Editing an antibody against the sulfur carrier protein ThiS

The starting design was an antibody Fv that sat across a short helix and the following loop of ThiS, a sulfur carrier protein from Bacteroidota. VH covered the helix, while VL mostly followed the loop.

ThiS sequence: MKIILNNREEVFEQDKITVNQLLELKSFSFKMLVIKLNGQLIKKTDYDTTFVQDGDDLMVLHLISGG

Starting design: VH: EVQLVESGGGLVQPGGSLRLSCAASGFTLSDYSMSWVRQAPGKGLEWVANILSLTGLKYYLDSLKGRFTISRDNAKNSLYLQMNSLRAEDTAVYYCARIDLEMGNALDPWGQGTLVTVSS VL: DIQMTQSPSSLSASVGDRVTITCRASQGIYGEVAWYQQKPGKAPKLLLYATDSLQSGVPSRFSGSGSGTDFTLTISSLQPEDFATYYCQQTEDGRVTFGQGTKVEIK

Structure prediction before any mutation:
Amino acid sequence: MKIILNNREEVFEQDKITVNQLLELKSFSFKMLVIKLNGQLIKKTDYDTTFVQDGDDLMVLHLISGG
Amino acid sequence: EVQLVESGGGLVQPGGSLRLSCAASGFTLSDYSMSWVRQAPGKGLEWVANILSLTGLKYYLDSLKGRFTISRDNAKNSLYLQMNSLRAEDTAVYYCARIDLEMGNALDPWGQGTLVTVSS
Amino acid sequence: DIQMTQSPSSLSASVGDRVTITCRASQGIYGEVAWYQQKPGKAPKLLLYATDSLQSGVPSRFSGSGSGTDFTLTISSLQPEDFATYYCQQTEDGRVTFGQGTKVEIK
């Protein structure tokens, strides 16, 4: 699949994967994430059931709290 | 108590093969991504391979691709490293380690290591 | 591929000294850095994870900081048990990179 990840085009060998699978293969930390798929906020409880597929726009943002 | 114990190291001739084992206890190995890391005598740490828990994907240091294979056996709660076409530069202590995504992909725990010596 | 350049390669210090070790990524990373202590004949021990989080059982004299390309391990007051080799580590796209190591020796 080909997607926009954090405003950059990225190609994956898989046709679709869950949000959790994408976090793992990118080595993104699970700590303090905000995830938007096609502009919609995805709750952490939905990471295992929400799929990313060809043409999707995914934003994965780390929120840094003061400590 | 979470533990990793490597075994299968030893002396092997150049061009030979060896299979390293890493037995996990105190946790389910298939729930975590796992890593092999090696250290040549007097040298620093060098990553060898990862196997990811959710995707099952395998990653290798580029210079080792095609010679080394990481695998796991969930029934035996064990990780393996199959090493083929061994060379003198593969002489090292080999560690297995657990990858923790909740800890920023830090490696914890590590095994005690097993020595592989590739020599004529 | 991301390279982690650790500096200095070695240093000599006295008990009570403040020690700073730097790890520099070859490009900006959105991953986090871990720090390890290794003594001769032993496996590495995790000191810090997620850049600035202290592992359980590690003394509070160890601290970490950094973002982007530059990451730092600080030992606020060096103790006799802190003479060891230290490594930084990052992970990106399923691949792990270690720094070359910093040997901390007694002066």

Numbering runs sequentially along each chain. Antibody residues are marked VH or VL, and unmarked residues belong to ThiS. All structures and binding outcomes here were computed, and none were measured.

VH S33, VH S53 and VH T55 hydrogen-bonded to E24, and the leucines of CDR-H2 lay against N20, Q21, E24 and L25. Further along, VL D93 formed a salt bridge with K26, and VL Y30 rested on F28.

Round 1 made the edit VH L101→R in CDR-H3, where leucine only grazed E24, F28 and S29. With arginine in place, predicted binding was far stronger than at the start. It hydrogen-bonded to the side chain and backbone of N20 and lay against E24 and F30, so its reach and polar tip probably mattered. This variant became the template, the best design so far and the base for further edits.

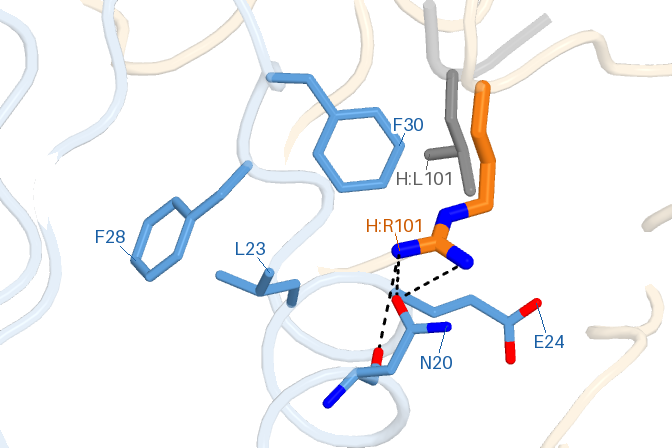
VH L101→R near N20, E24 and F30, with the old side chain gray, the new one orange and target residues blue. These views use one predicted model apiece and draw its polar contacts as dashes; the description keeps to bonds found in a majority of the models.

Round 2 tried VH Y59→R + VL V96→T. The tyrosine brushed L25, and the valine had no lasting target contact. According to the prediction, this variant bound better than the template, and both edits were kept. Neither position gained a contact, leaving the improvement unexplained.

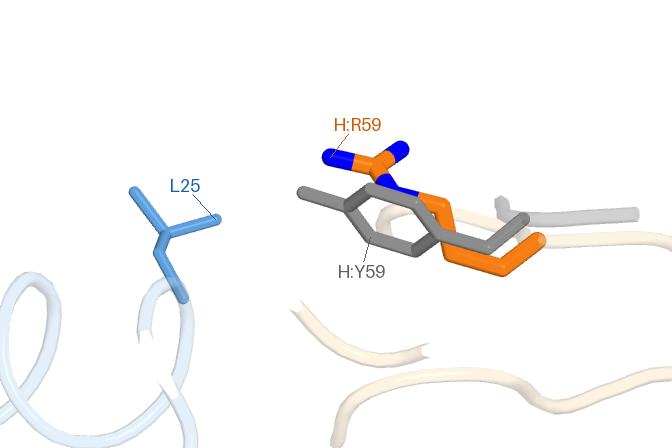
VH Y59→R beside L25.

Round 3 tried VL E32→L + VL D93→E. The glutamate hydrogen-bonded to S29, while the aspartate held K26 and S27. The mutant was expected to bind less avidly than the template. Leucine touched S29 and F30 but lost the hydrogen bond, and VL E93 kept the salt bridge but lay near the similarly charged E10. Either could have hurt.

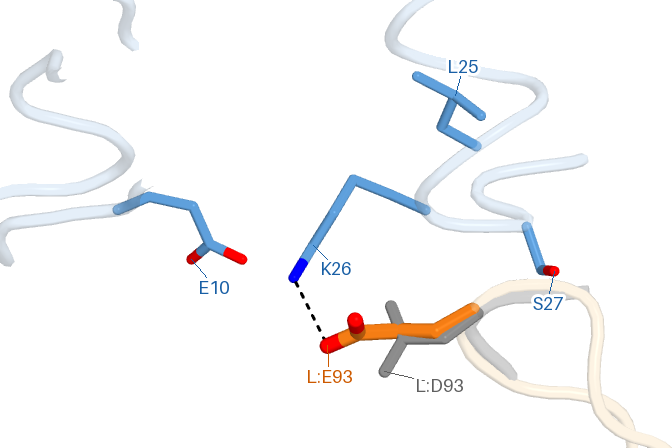
VL D93→E among E10, K26 and S27.

Round 4 introduced VH L54→D + VH T55→E in CDR-H2. Leucine had covered N20, Q21 and E24, and threonine Q21 and L25. With these edits, computed binding was far weaker, and the antibody could not be placed reliably. Two new acids beside E24 plausibly brought repulsion.

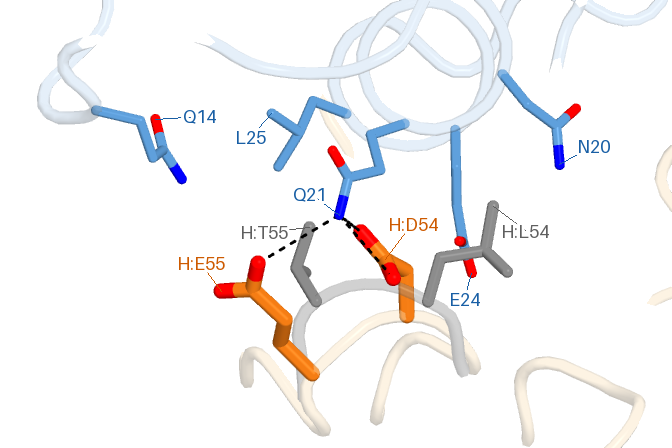
VH L54→D + VH T55→E near N20, Q21, E24 and L25.

Round 5 combined VH L52→R + VH G104→Y + VL Y30→I. The leucine lay against E24 and L25, the glycine skimmed S29, and the tyrosine touched F28 and hydrogen-bonded to the K26 backbone. The prediction had this variant binding far worse. No dependable pose emerged, so the contacts could not say why.

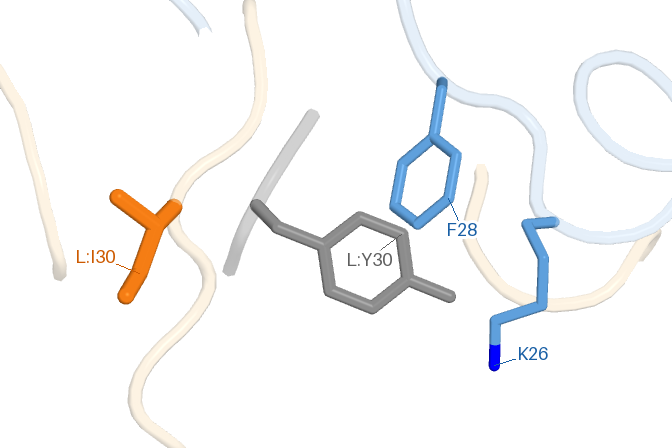
VL Y30→I near K26 and F28, overlaid on the template's pose.

Round 6 tried VH R101→F + VL Y30→F, replacing the side chains that hydrogen-bonded to N20 and the K26 backbone. This mutant was predicted to bind less avidly. Both rings found neighbors, including F28, but those hydrogen bonds vanished, as did a salt bridge from VH E102 to K44. Nonpolar contact apparently did not make up for them.

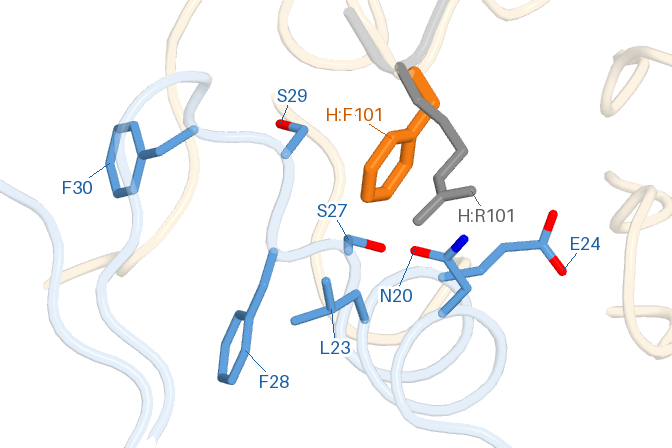
VH R101→F near N20, L23, E24 and F28.

Round 7 made VH L52→I + VH S53→A + VH L54→M, at three residues contacting E24. With all three in place, modelled binding was weaker. Methionine preserved its predecessor's contacts, but isoleucine lost L25 and alanine lost the hydrogen bonds to E24, making those two edits the likelier causes.

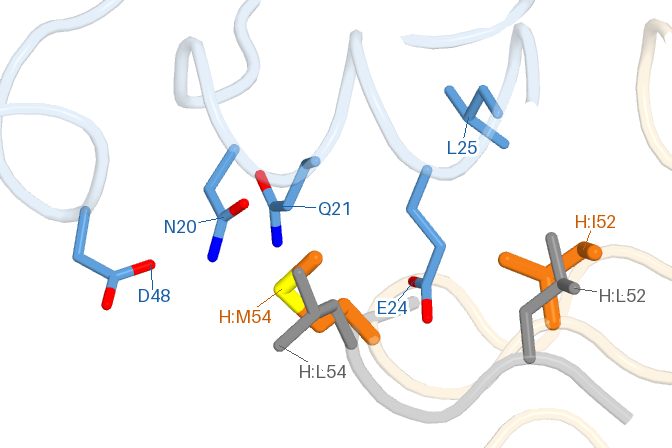
VH L52→I + VH L54→M near N20, Q21, E24 and L25.

Round 8 tested VH T55→H alone, where threonine nestled against Q21 and L25. According to the prediction, the variant bound far worse. Histidine hardly reached Q21, and VH L57 also came away from L25. The ring was probably too bulky for this spot on the helix.

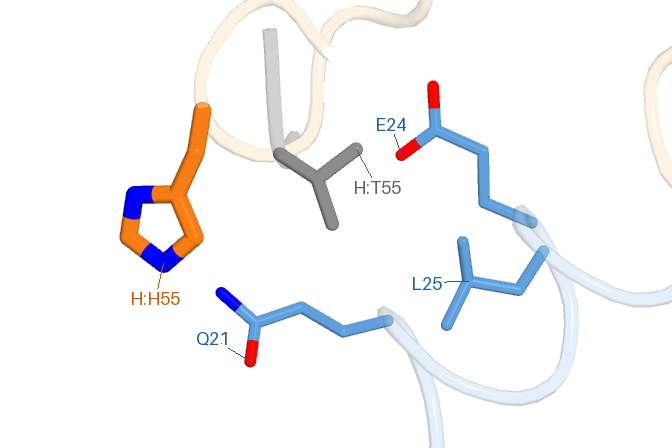
VH T55→H beside Q21, E24 and L25.

Round 9 tested VH L52→Y, replacing a leucine that spanned E24 and L25. The mutant was expected to bind less avidly. Tyrosine kept only E24, which lost contacts with VH S33 and VH R101 while gaining hydrogen bonds from VH T55. The larger side chain seemed to disturb the fit around that glutamate.

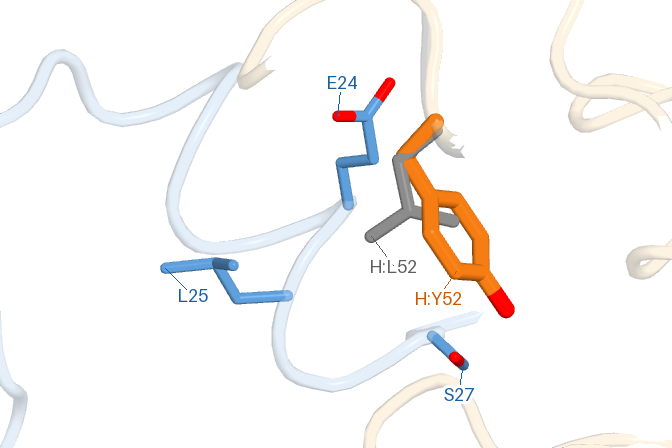
VH L52→Y near E24, L25 and S27.

Round 10 paired VH S33→H + VL E92→N. The serine hydrogen-bonded to E24, and the glutamate brushed K26 and S27. With this pair, predicted binding was weaker. Histidine touched E24 without a hydrogen bond, while asparagine stayed peripheral. Crowding near E24 was a possible cause, though neither edit was tested alone.

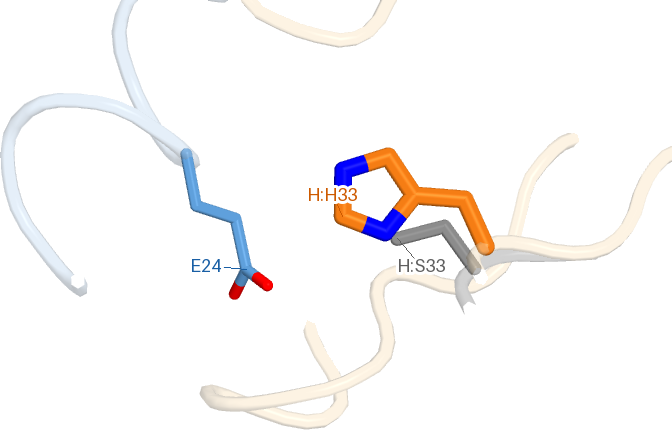
VH S33→H beside E24.

Round 11 tried VH K58→I + VH R59→Y. The lysine made no regular target contact, and the arginine grazed L25. In the prediction, this variant bound about as well as the template, which was retained. Both positions stayed marginal, suggesting that the arginine from round 2 was not essential, at least with isoleucine next door.

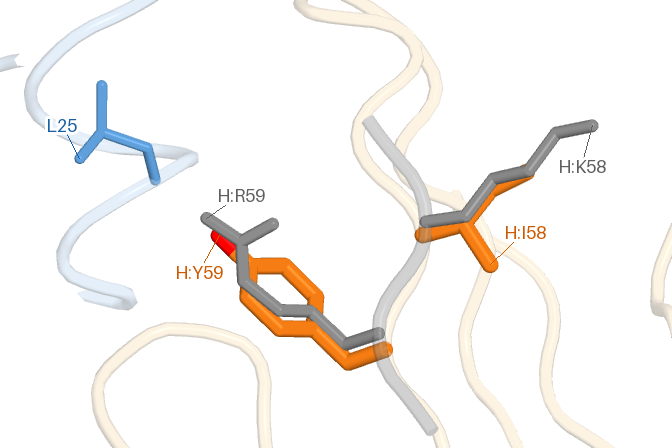
VH K58→I + VH R59→Y near L25.

Round 12 tried VH R59→K + VL Y30→F, changing the light touch on L25 and the tyrosine against K26 and F28. The mutant was predicted to bind less avidly. Lysine fell out of steady contact, and phenylalanine met F28 and F30 but lost the K26 hydrogen bond. As in round 6, the missing hydroxyl may have mattered, although VH R101 also lost contacts.

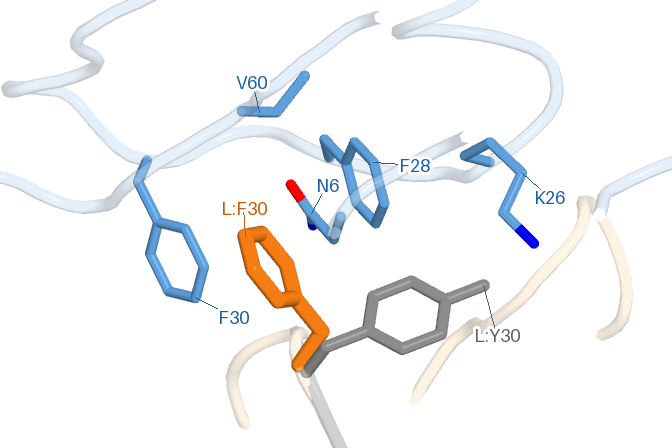
VL Y30→F near N6, K26, F28 and F30.

Round 13 combined VH T55→H + VL D52→Y + VL D93→Q. The threonine lay on Q21 and L25, and the aspartates paired with K31 and K26, respectively. With these edits, computed binding was far weaker, and the pose was uncertain. The histidine alone had been costly in round 8, and removing two lysine partners may have added to that.

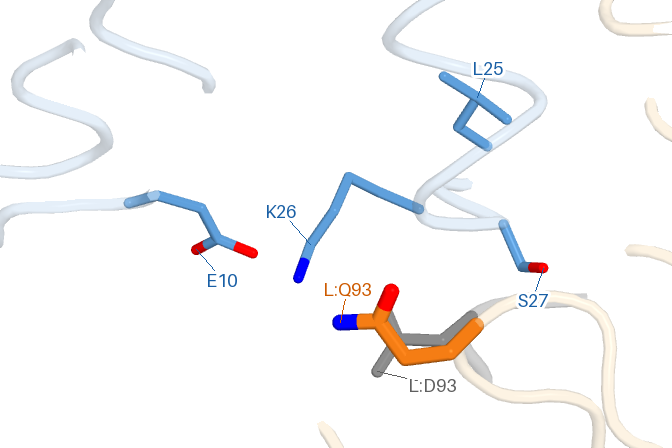
VL D93→Q near E10, K26 and S27, overlaid on the template's pose.

Round 14 made VH L54→I + VH T55→K, at the pair covering N20, Q21, E24 and L25. The prediction had this variant binding far worse. Isoleucine stayed on the helix, but lysine found no stable partner despite the nearby E24. Like rounds 4 and 8, this suggested that compactness mattered more here than charge.

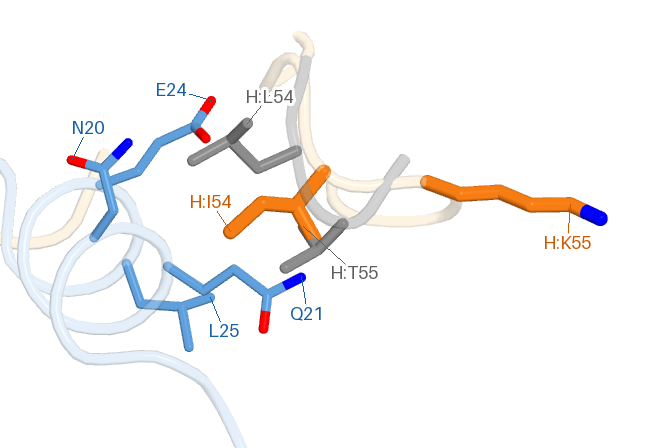
VH L54→I + VH T55→K near N20, Q21, E24 and L25.

Round 15 tried VL Y30→Q + VL D93→Y, replacing two residues that gripped K26. The mutant was expected to bind far less avidly. Glutamine lost steady contact, and the new tyrosine only skimmed K26 and S27. Losing both the ring on F28 and the salt bridge probably loosened VL's hold.

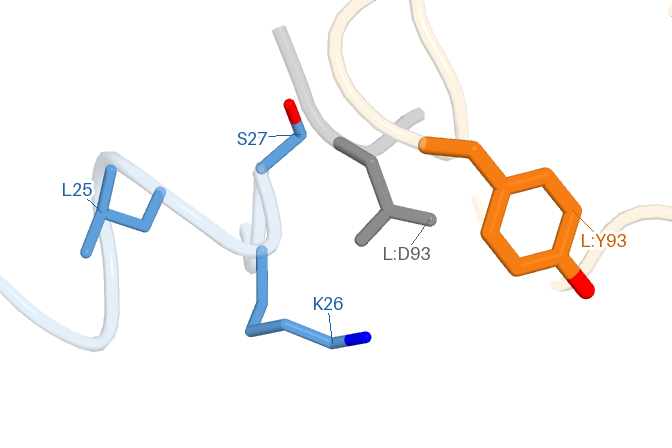
VL D93→Y beside L25, K26 and S27.

Round 16 combined VH S33→T + VH S53→A + VL D93→R. Both serines hydrogen-bonded to E24, and the aspartate paired with K26. With these in place, modelled binding was far weaker. Both side-chain bonds to E24 disappeared, and arginine, though it bridged to E10, put positive charge beside K26. Any of these changes could have contributed.

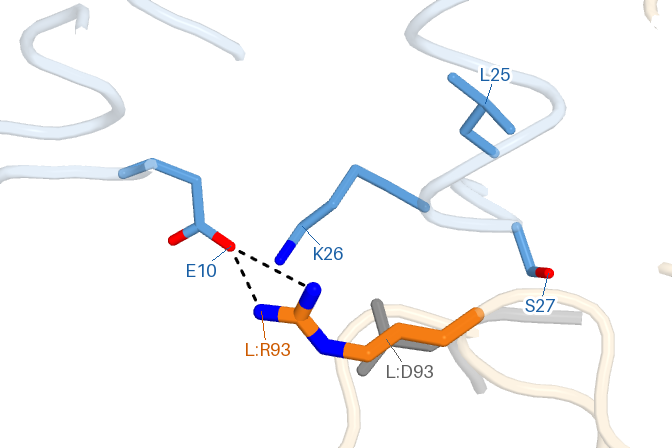
VL D93→R among E10, K26 and S27.

Round 17 tried VH L57→A + VH K58→I + VL Q55→H. Only the leucine had a steady contact, with L25. According to the prediction, this variant bound better, and it became the template. Alanine just grazed L25, and the other two stayed out of contact. VH T55 regained hydrogen bonds to E24 while VH S33 lost its own, but those threonine bonds had also appeared in weaker variants, so the contacts did not explain the gain.

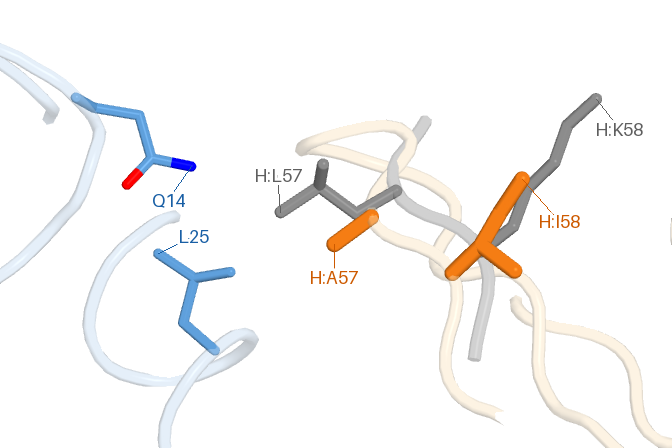
VH L57→A + VH K58→I with Q14 and L25.

That design was the best overall, predicted to bind far better than the start, with a confidently modelled interface. It carried VH L57→A + VH K58→I + VH Y59→R + VH L101→R + VL Q55→H + VL V96→T.

Final design: VH: EVQLVESGGGLVQPGGSLRLSCAASGFTLSDYSMSWVRQAPGKGLEWVANILSLTGAIRYLDSLKGRFTISRDNAKNSLYLQMNSLRAEDTAVYYCARIDREMGNALDPWGQGTLVTVSS VL: DIQMTQSPSSLSASVGDRVTITCRASQGIYGEVAWYQQKPGKAPKLLLYATDSLHSGVPSRFSGSGSGTDFTLTISSLQPEDFATYYCQQTEDGRTTFGQGTKVEIK

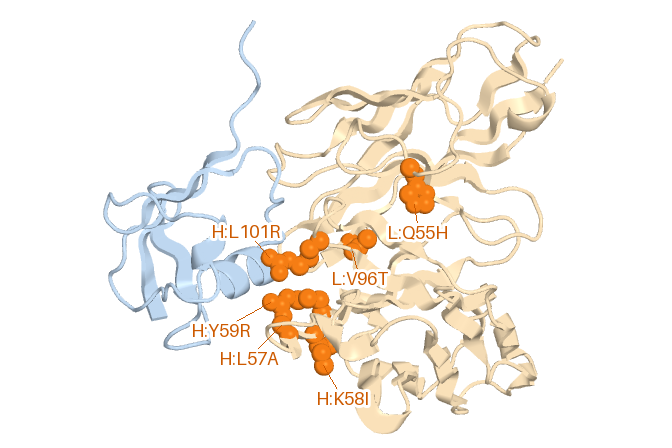
The final complex, with ThiS pale blue, the antibody pale orange and side chains that differ from the start as orange spheres.

On the ThiS helix, the predictions favored surrounding E24 with compact hydroxyl groups, VH S53 and VH T55, alongside the aliphatic VH L52 and VH L54. The clearest single gain came from VH R101, long and polar enough to hydrogen-bond to N20. Along the rest of the site, they favored VL Y30, a ring with a hydroxyl, against F28, and a hydrogen-bonding VL E32 at S29. Acids met the target's lysines: VL D93 at K26, VL D52 at K31 and VH E102 at K44. The VL preferences rested on combined edits, and VH E102 was never varied.

The predictions disfavored bulky or charged replacements for VH L52 and VH T55, added acids beside E24, and designs that replaced VL D93 or traded hydrogen bonds for nonpolar contact. The edge of the interface, at VH positions 57 to 59, left more room for change.